The binder covers a mostly helical surface of an HTH arsR-type domain-containing protein from Alphaproteobacteria, where charged side chains sit beside hydrophobic ones. Every structure and binding outcome here comes from computation rather than experiment.

Target: MPSRIIVSRDLAELLKLLAHPDRLRMIEELRNGELDVSGIAEALMLPATRVSQHLAQMRAHRLVEERRDGRNHYYRLSHPHLAEWVVDALQFVDIRNRLDEAEHIDTARALWSAGAKTPSH

Starting nanobody: QVQLQESGGGLVQAGGSLRLSCAASGTNVRLNDMGWYRQAPGKEREFVATITILGTTKYADSVKGRFTISRDNAKNTVYLQMNSLKPEDTAVYYCAVLDRKTRKVAYWGQGTQVTVSS

Predicted complex (target, then binder):
């Protein structure tokens, strides 16, 4: 296969793994270091079992690493900058608001005018 | 230039409610961790609430269950809904933009006074 096709498939597989709101919020919580399941569940107000299921899938794909300390299991991002990269993608989210232009044209224009105020820097 | 302008403060009786607003310019509240802090006379400025970019909220123990941080990305504004106010909540309240890497405050607002009478 051409190397560009292989790179595109690898990126697509990463994006599929990230395509869950709870998983994205877990990545955000792990940005500064490791947490155990209880710490993540408390921060996100999610059941511990759901957090564990996400962590198992993320670990299987090497998005997180597990460190065992007795019976405690701590998780950290395999690539600490992943959290920044995920948040940077929010710059593209505003495009979806334009899909409802017929119902919300005046509101959408007001939003874009306020958000389009370019800061001096 | 990032500017944060708080409003909605004032004098209120104990048990009452206020909603603080923080209008931002020079930055998008959707793309930043945002927070509220407060400073009572003679005390150090203390954490009240934060909301992360992806919407996770955290609160100081003294305000949990009474205060709610939220934001309206369309209005580029952060809110602090304060219910069941107590005299101990009397302070100048500051809106803040946090550095998402360090979680330290990068920019402060000018502050709005909240006074809760008994």
């Amino acid at each position: 296969m051409p190397s560009r096709i292989i790179v595109s498939r690898d990126l697509a597989e990463l994006l599929k793994l990230l395509a869950h709101p709870d998983r994205l919020r877990m990545i955000e919580e792990l940005r500064n270091g490791e947490l155990d399941v209880s710490g993540i569940a408390e921060a996100l107000m999610l059941p511990a079992t759901r957090v564990s299921q996400h962590l198992a899938q993320m670990r299987a794909h090497r998005l997180v690493e597990e460190r065992r300390d007795g019976r405690n299991h701590y998780y950290r991002l395999s690539h600490p900058h992943l959290a920044e990269w995920v948040v940077d993608a929010l710059q593209f989210v505003d495009i979806r608001n334009r899909l409802d232009e017929a119902e919300h044209i005046d509101t959408a224009r007001a939003l874009w005018s306020a958000g389009a105020k370019t800061p001096s820097h | 230039q990032v500017q944060l302008q708080e409003s909605g403060g004032g004098l209120v009786q104990a048990g009452g409610s206020l909603r603080l607003s923080c209008a931002a310019s020079g930055t998008n509240v959707r793309l930043n961790d945002m927070g509220w802090y407060r400073q009572a006379p003679g005390k150090e400025r203390e954490f009240v609430a934060t909301i992360t970019i992806l919407g996770t909220t955290k609160y100081a123990d003294s305000v949990k269950g009474r205060f709610t941080i939220s934001r309206d990305n369309a209005k580029n504004t952060v809110y602090l809904q304060m219910n069941s106010l107590k005299p101990e909540d009397t302070a100048v309240y500051y809106c803040a933009v946090l550095d998402r890497k360090t979680r330290k405050v990068a920019y402060w607002g000018q502050g709005t006074q909240v006074t809760v009478s008994s």

Numbering runs sequentially along each chain rather than by an antibody scheme. Every replacement is in the binder, and each mutant is built on and compared with the best design so far.

## K101I and R103Y

In CDR3, K101 forms a salt bridge with target E84, and R103 rests against target R31. Which way does predicted binding move with K101I and R103Y?

Downward, with no reliable pose. Losing the salt bridge may matter, but the replacements cannot be judged separately.

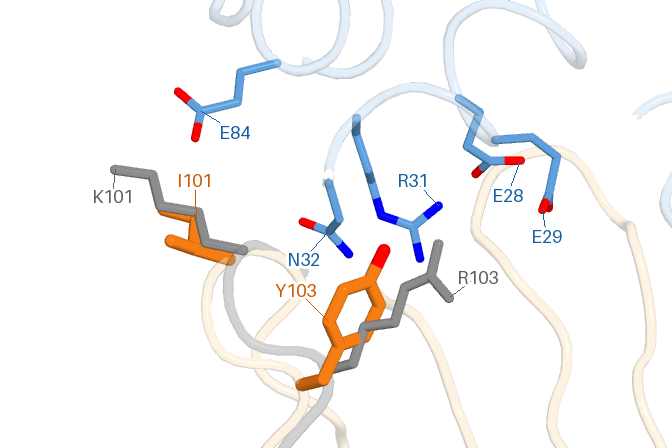
K101I and R103Y on the earlier pose near target R31 and E84, with old side chains gray, new ones orange and target residues blue. Only one of the repeated predictions is pictured each time, with dashes for its possible hydrogen bonds; a bond that most other predictions lack is treated as absent in the text.

## R100Y

CDR3's R100 touches target V87, pairs with D88 and hydrogen-bonds through its backbone to R31. Would dropping R100Y mean missing a better predicted binder?

Yes, a far better one, and it carries forward. The pose shifts, and tyrosine keeps the backbone bond, hydrogen-bonds to target E28 and packs against E28, R31, E84 and V87. A broad ring with a polar tip apparently suits this mixed patch, outweighing lost salt bridges to D88 and E84.

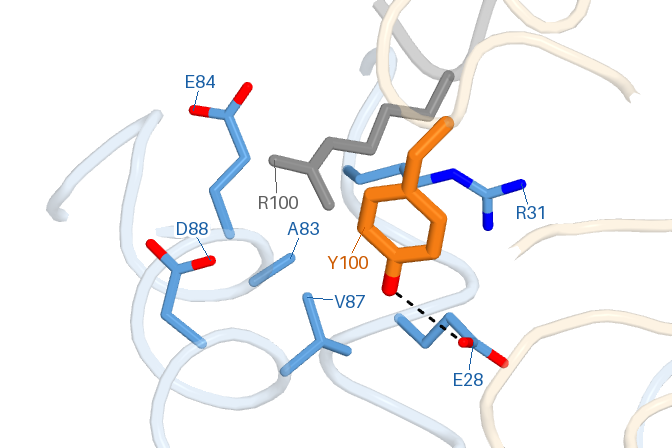
R100Y with target E28, R31, E84, V87 and D88.

## R103E

R103 now hydrogen-bonds to target N32, though it lies near the like-charged R31. What is the predicted outcome of R103E?

A large reduction, with no dependable pose. Glutamate might complement target R31, but repulsion from nearby E28 and E29 could outweigh that.

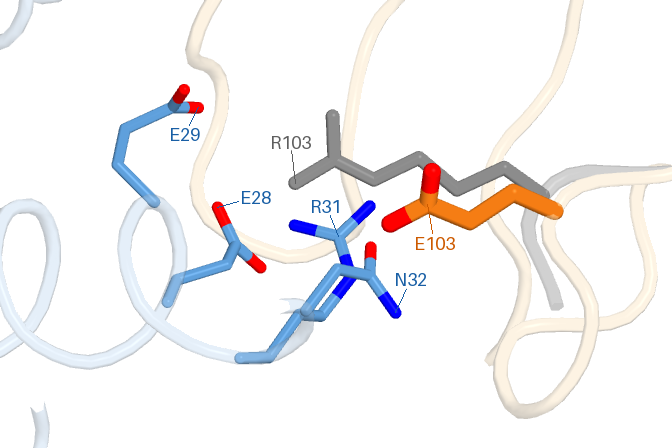
R103E on the earlier pose, with target E28, E29, R31 and N32.

## I53V and Y100N

CDR2's I53 touches target V87, while Y100 spans E28, R31, E84 and V87. Do I53V and Y100N reduce predicted affinity?

Yes, it seems to decrease. In a shifted pose, valine still reaches V87 and makes a backbone bond to E28, but asparagine only grazes R31 and V87. The missing ring is the likelier cause.

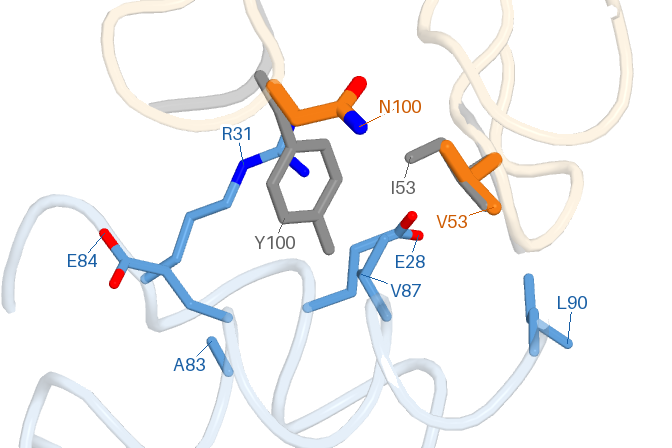
I53V and Y100N with target E28, R31, E84 and V87.

## T52F and L54D

In CDR2, T52 hydrogen-bonds to target E28, and L54 nestles against L24, R25, E28 and V87. Where do T52F and L54D take predicted binding?

Sharply downward, and the model finds no convincing pose. Phenylalanine cannot make threonine's hydrogen bond, and aspartate brings negative charge beside E28. Either could be responsible.

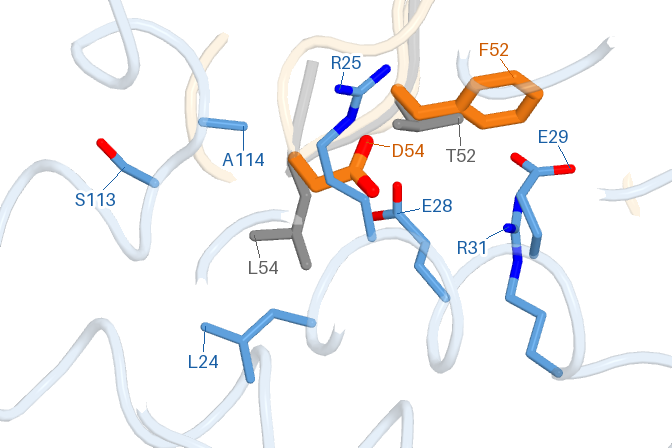
T52F and L54D on the earlier pose, with target L24, R25 and E28.

## R30G, L31F and I53F

In CDR1, R30 brushes target L90 and I95, and L31 rests on L90. I53 meets target V87. Would skipping R30G, L31F and I53F cost us a better binder?

No, predicted binding falls steeply and the pose is uncertain. Two added rings may crowd this hydrophobic patch, or glycine may loosen the loop.

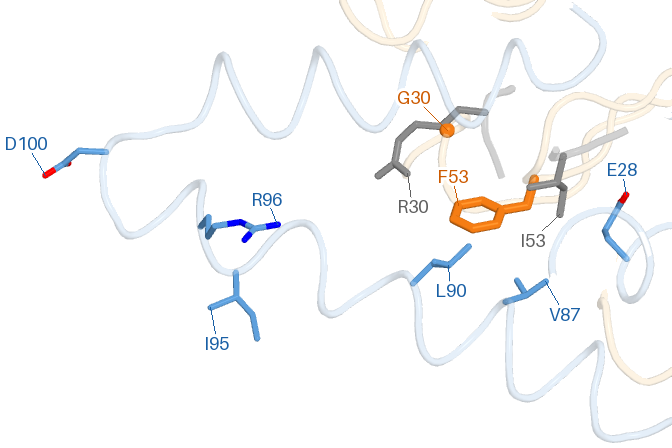
I53F and R30G with target E28, V87, L90 and I95.

## L54S

L54 lies against target L24, R25, E28 and V87. What is the computed result of L54S alone?

A large reduction, with no trustworthy pose. Serine is small and polar, so leucine's hydrophobic bulk probably helps anchor CDR2.

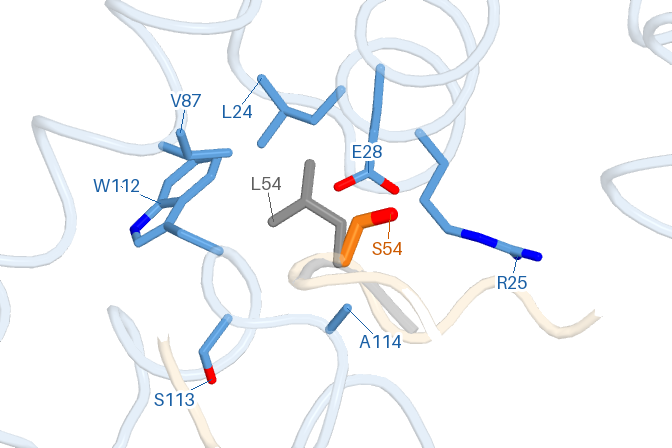
L54S on the earlier pose, with target L24, R25, E28 and V87.

## Y100D

Y100 hydrogen-bonds to target E28 and packs against R31, E84 and V87. Does Y100D weaken predicted affinity?

Yes, greatly, and no pose is well supported. Aspartate removes the ring and probably places negative charge between two target glutamates.

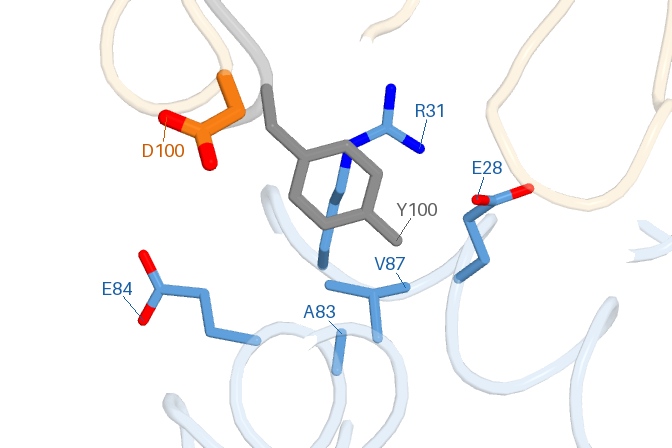
Y100D on the earlier pose, with target E28, R31, E84 and V87.

## T52H, T56G and Y100N

T52 and Y100 both hydrogen-bond to target E28. CDR2's T56 bonds to target R25 and touches L44. Which way does predicted binding go with T52H, T56G and Y100N?

Far downward, without a settled pose. Disturbing three hydrogen-bonding side chains at once is a plausible cause, though their shares are unknown.

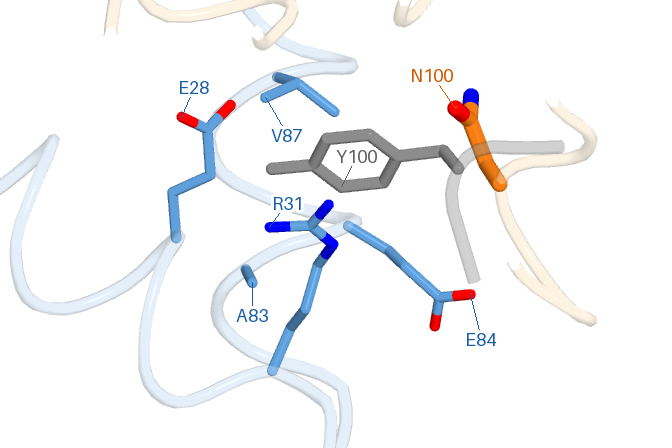
Y100N on the earlier pose, with target E28, R31, E84 and V87.

## D33S and L54F

CDR1's D33 pairs with target R31 but sits near the acidic E28. L54 contacts target L24, R25, E28 and V87. Would discarding D33S with L54F lose a better binder?

No, predicted binding declines. The pose shifts, phenylalanine additionally reaches target V86 and L90, and serine scarcely meets R31. The wider packing may not make up for lost contact with R31, or the ring may itself fit poorly.

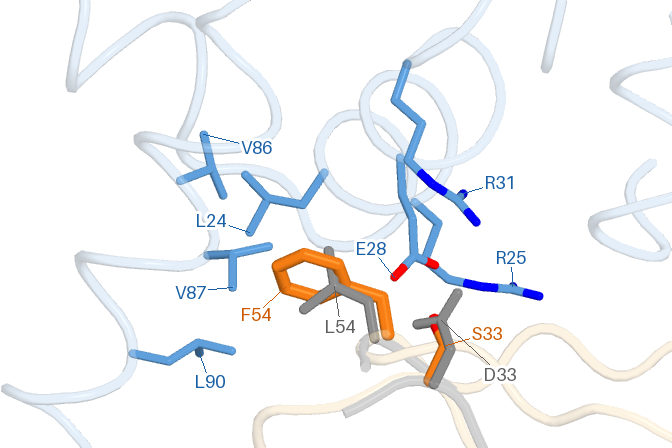
L54F and D33S with target L24, E28, R31, V86 and L90.

## R30K, G55S and R103K

R30 skims target L90 and I95, CDR2's G55 skims E28, and R103 bonds to N32. What outcome is predicted for R30K, G55S and R103K?

A reduction. K30 gains a salt bridge to target D94 and S55 changes little, but K103 loses the N32 bond and most of its packing. That loss may outweigh the gain.

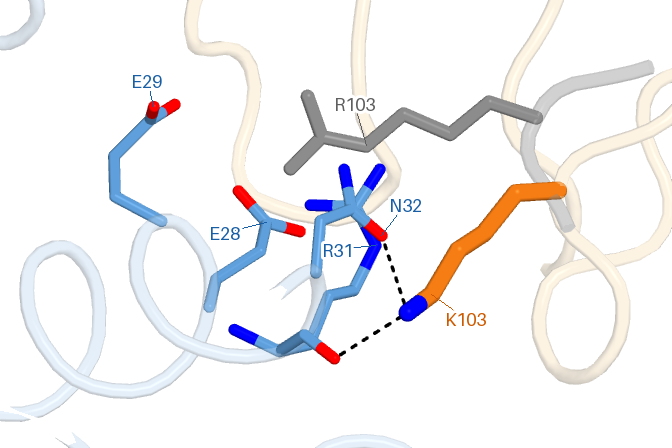
R103K with target E28, E29, R31 and N32.

## N28K and K58H

The binder's N28, in CDR1, has no lasting target contact, while CDR2's K58 forms a salt bridge with target E29. Do N28K and K58H lower predicted affinity?

No, it seems to increase, and both carry forward. H58 hydrogen-bonds to E29, K28 still makes no steady contact, and binder K64 gains a salt bridge to target E42. That new pair may help, but neither replacement can be credited alone.

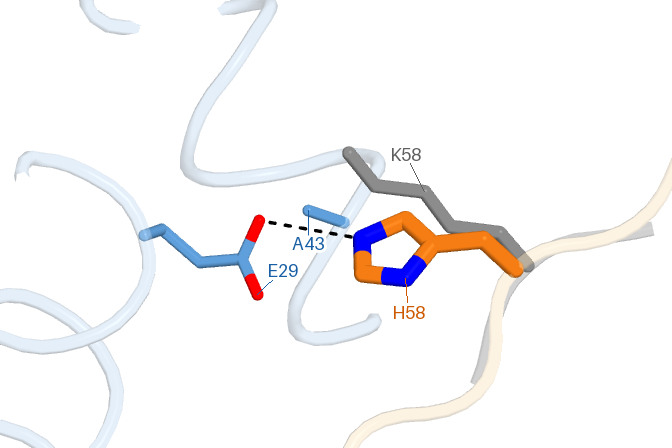
K58H with target E29 and A43.

## D33I, I53V and T102N

D33 pairs with target R31 near E28, I53 contacts E28 and V87, and CDR3's T102 just reaches N32. How does predicted binding move with D33I, I53V and T102N?

Upward, and all three carry forward. I33 packs against R31, V53 keeps isoleucine's contacts, and N102 makes a backbone bond to N32. Binder R30 and L31 also re-engage target L90. Removing negative charge near E28 while keeping contact with R31 may contribute.

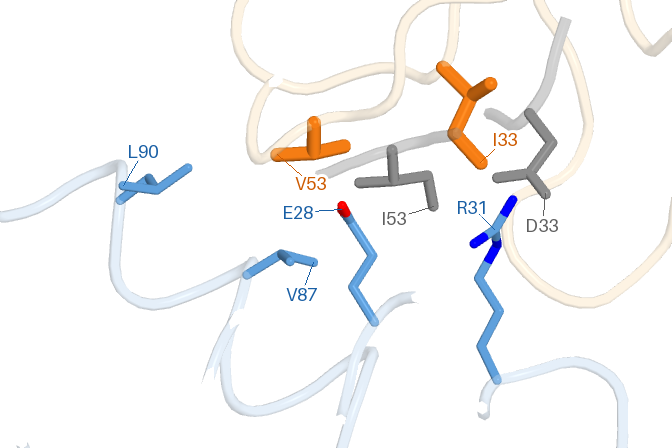
I53V and D33I with target E28, R31, V87 and L90.

## G55F, Y100L and R103H

G55 lightly touches target E28, and R103 now only grazes N32. Y100 covers target E28, R31, A83, E84 and V87. Would passing over G55F, Y100L and R103H mean missing a better binder?

No, predicted binding drops sharply. In a shifted pose, F55 meets target L99 and E103, and H103 bonds to N32. L100 retains only R31 and E84, so losing tyrosine's reach is a likely contributor.

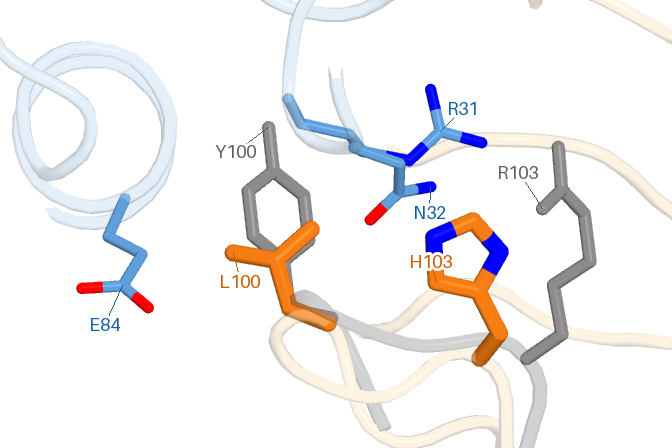
Y100L and R103H with target R31, N32 and E84, the old binder laid onto the new pose.

## K101R

K101 rests against target E84. What is the predicted effect of K101R?

No meaningful shift, so lysine stays. Arginine adds a salt bridge to E84 and a hydrogen bond to target H81. The contacts do not explain why this brings no gain.

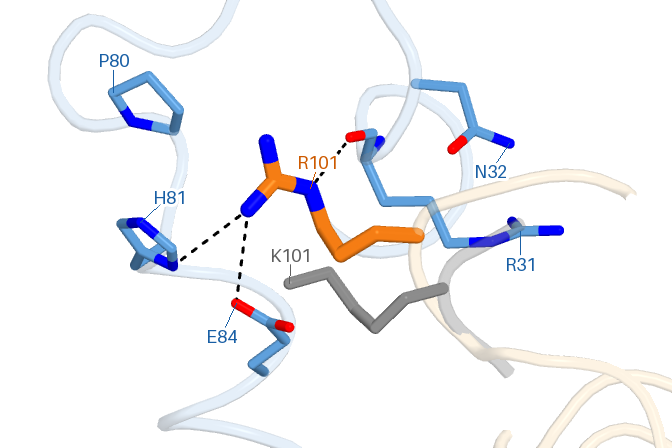
K101R with target H81 and E84.

## D99R and K101R

CDR3's D99 has no stable target contact, and K101 touches target E84. Do D99R and K101R reduce predicted affinity?

No, it seems steady, and neither is kept. The pose shifts, R99 brushes target L111 and A114, and R101 bonds to E84 and R31's backbone. Binder R30 loses its bond to target L90, perhaps offsetting these gains.

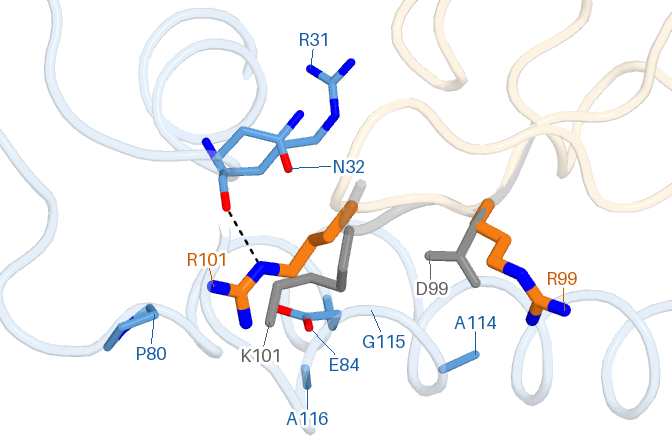
D99R and K101R with target R31, E84 and A114, the old binder laid onto the new pose.

## What this target wants

The best design overall carries N28K, D33I, I53V, K58H, R100Y and T102N. It has a confidently modelled interface and is predicted to bind far better than the start.

Final nanobody: QVQLQESGGGLVQAGGSLRLSCAASGTKVRLNIMGWYRQAPGKEREFVATITVLGTTHYADSVKGRFTISRDNAKNTVYLQMNSLKPEDTAVYYCAVLDYKNRKVAYWGQGTQVTVSS

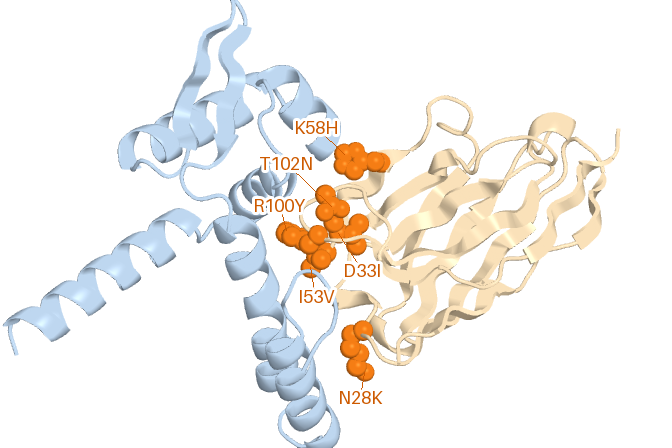
The final complex, with the target pale blue, the binder pale orange and side chains that differ from the start as orange spheres.

The predictions most clearly favor tyrosine at binder position 100, spanning target E28, R31, E84 and V87, and leucine at 54, against L24, R25 and V87. Target E28 is the hub, accepting hydrogen bonds from T52, Y100 and the CDR2 backbone.

With less direct evidence, they favor aliphatic side chains at binder positions 31, 33 and 53, against target L90, R31 and V87 respectively. Polar T56, H58 and N102 meet target R25, E29 and N32, and either lysine or arginine serves at 101.

They disfavor acids at 100 and 103, a small polar residue at 54 and, so far only in combinations, added rings in the 52–55 stretch. Extra salt bridges alone do not ensure better predicted binding.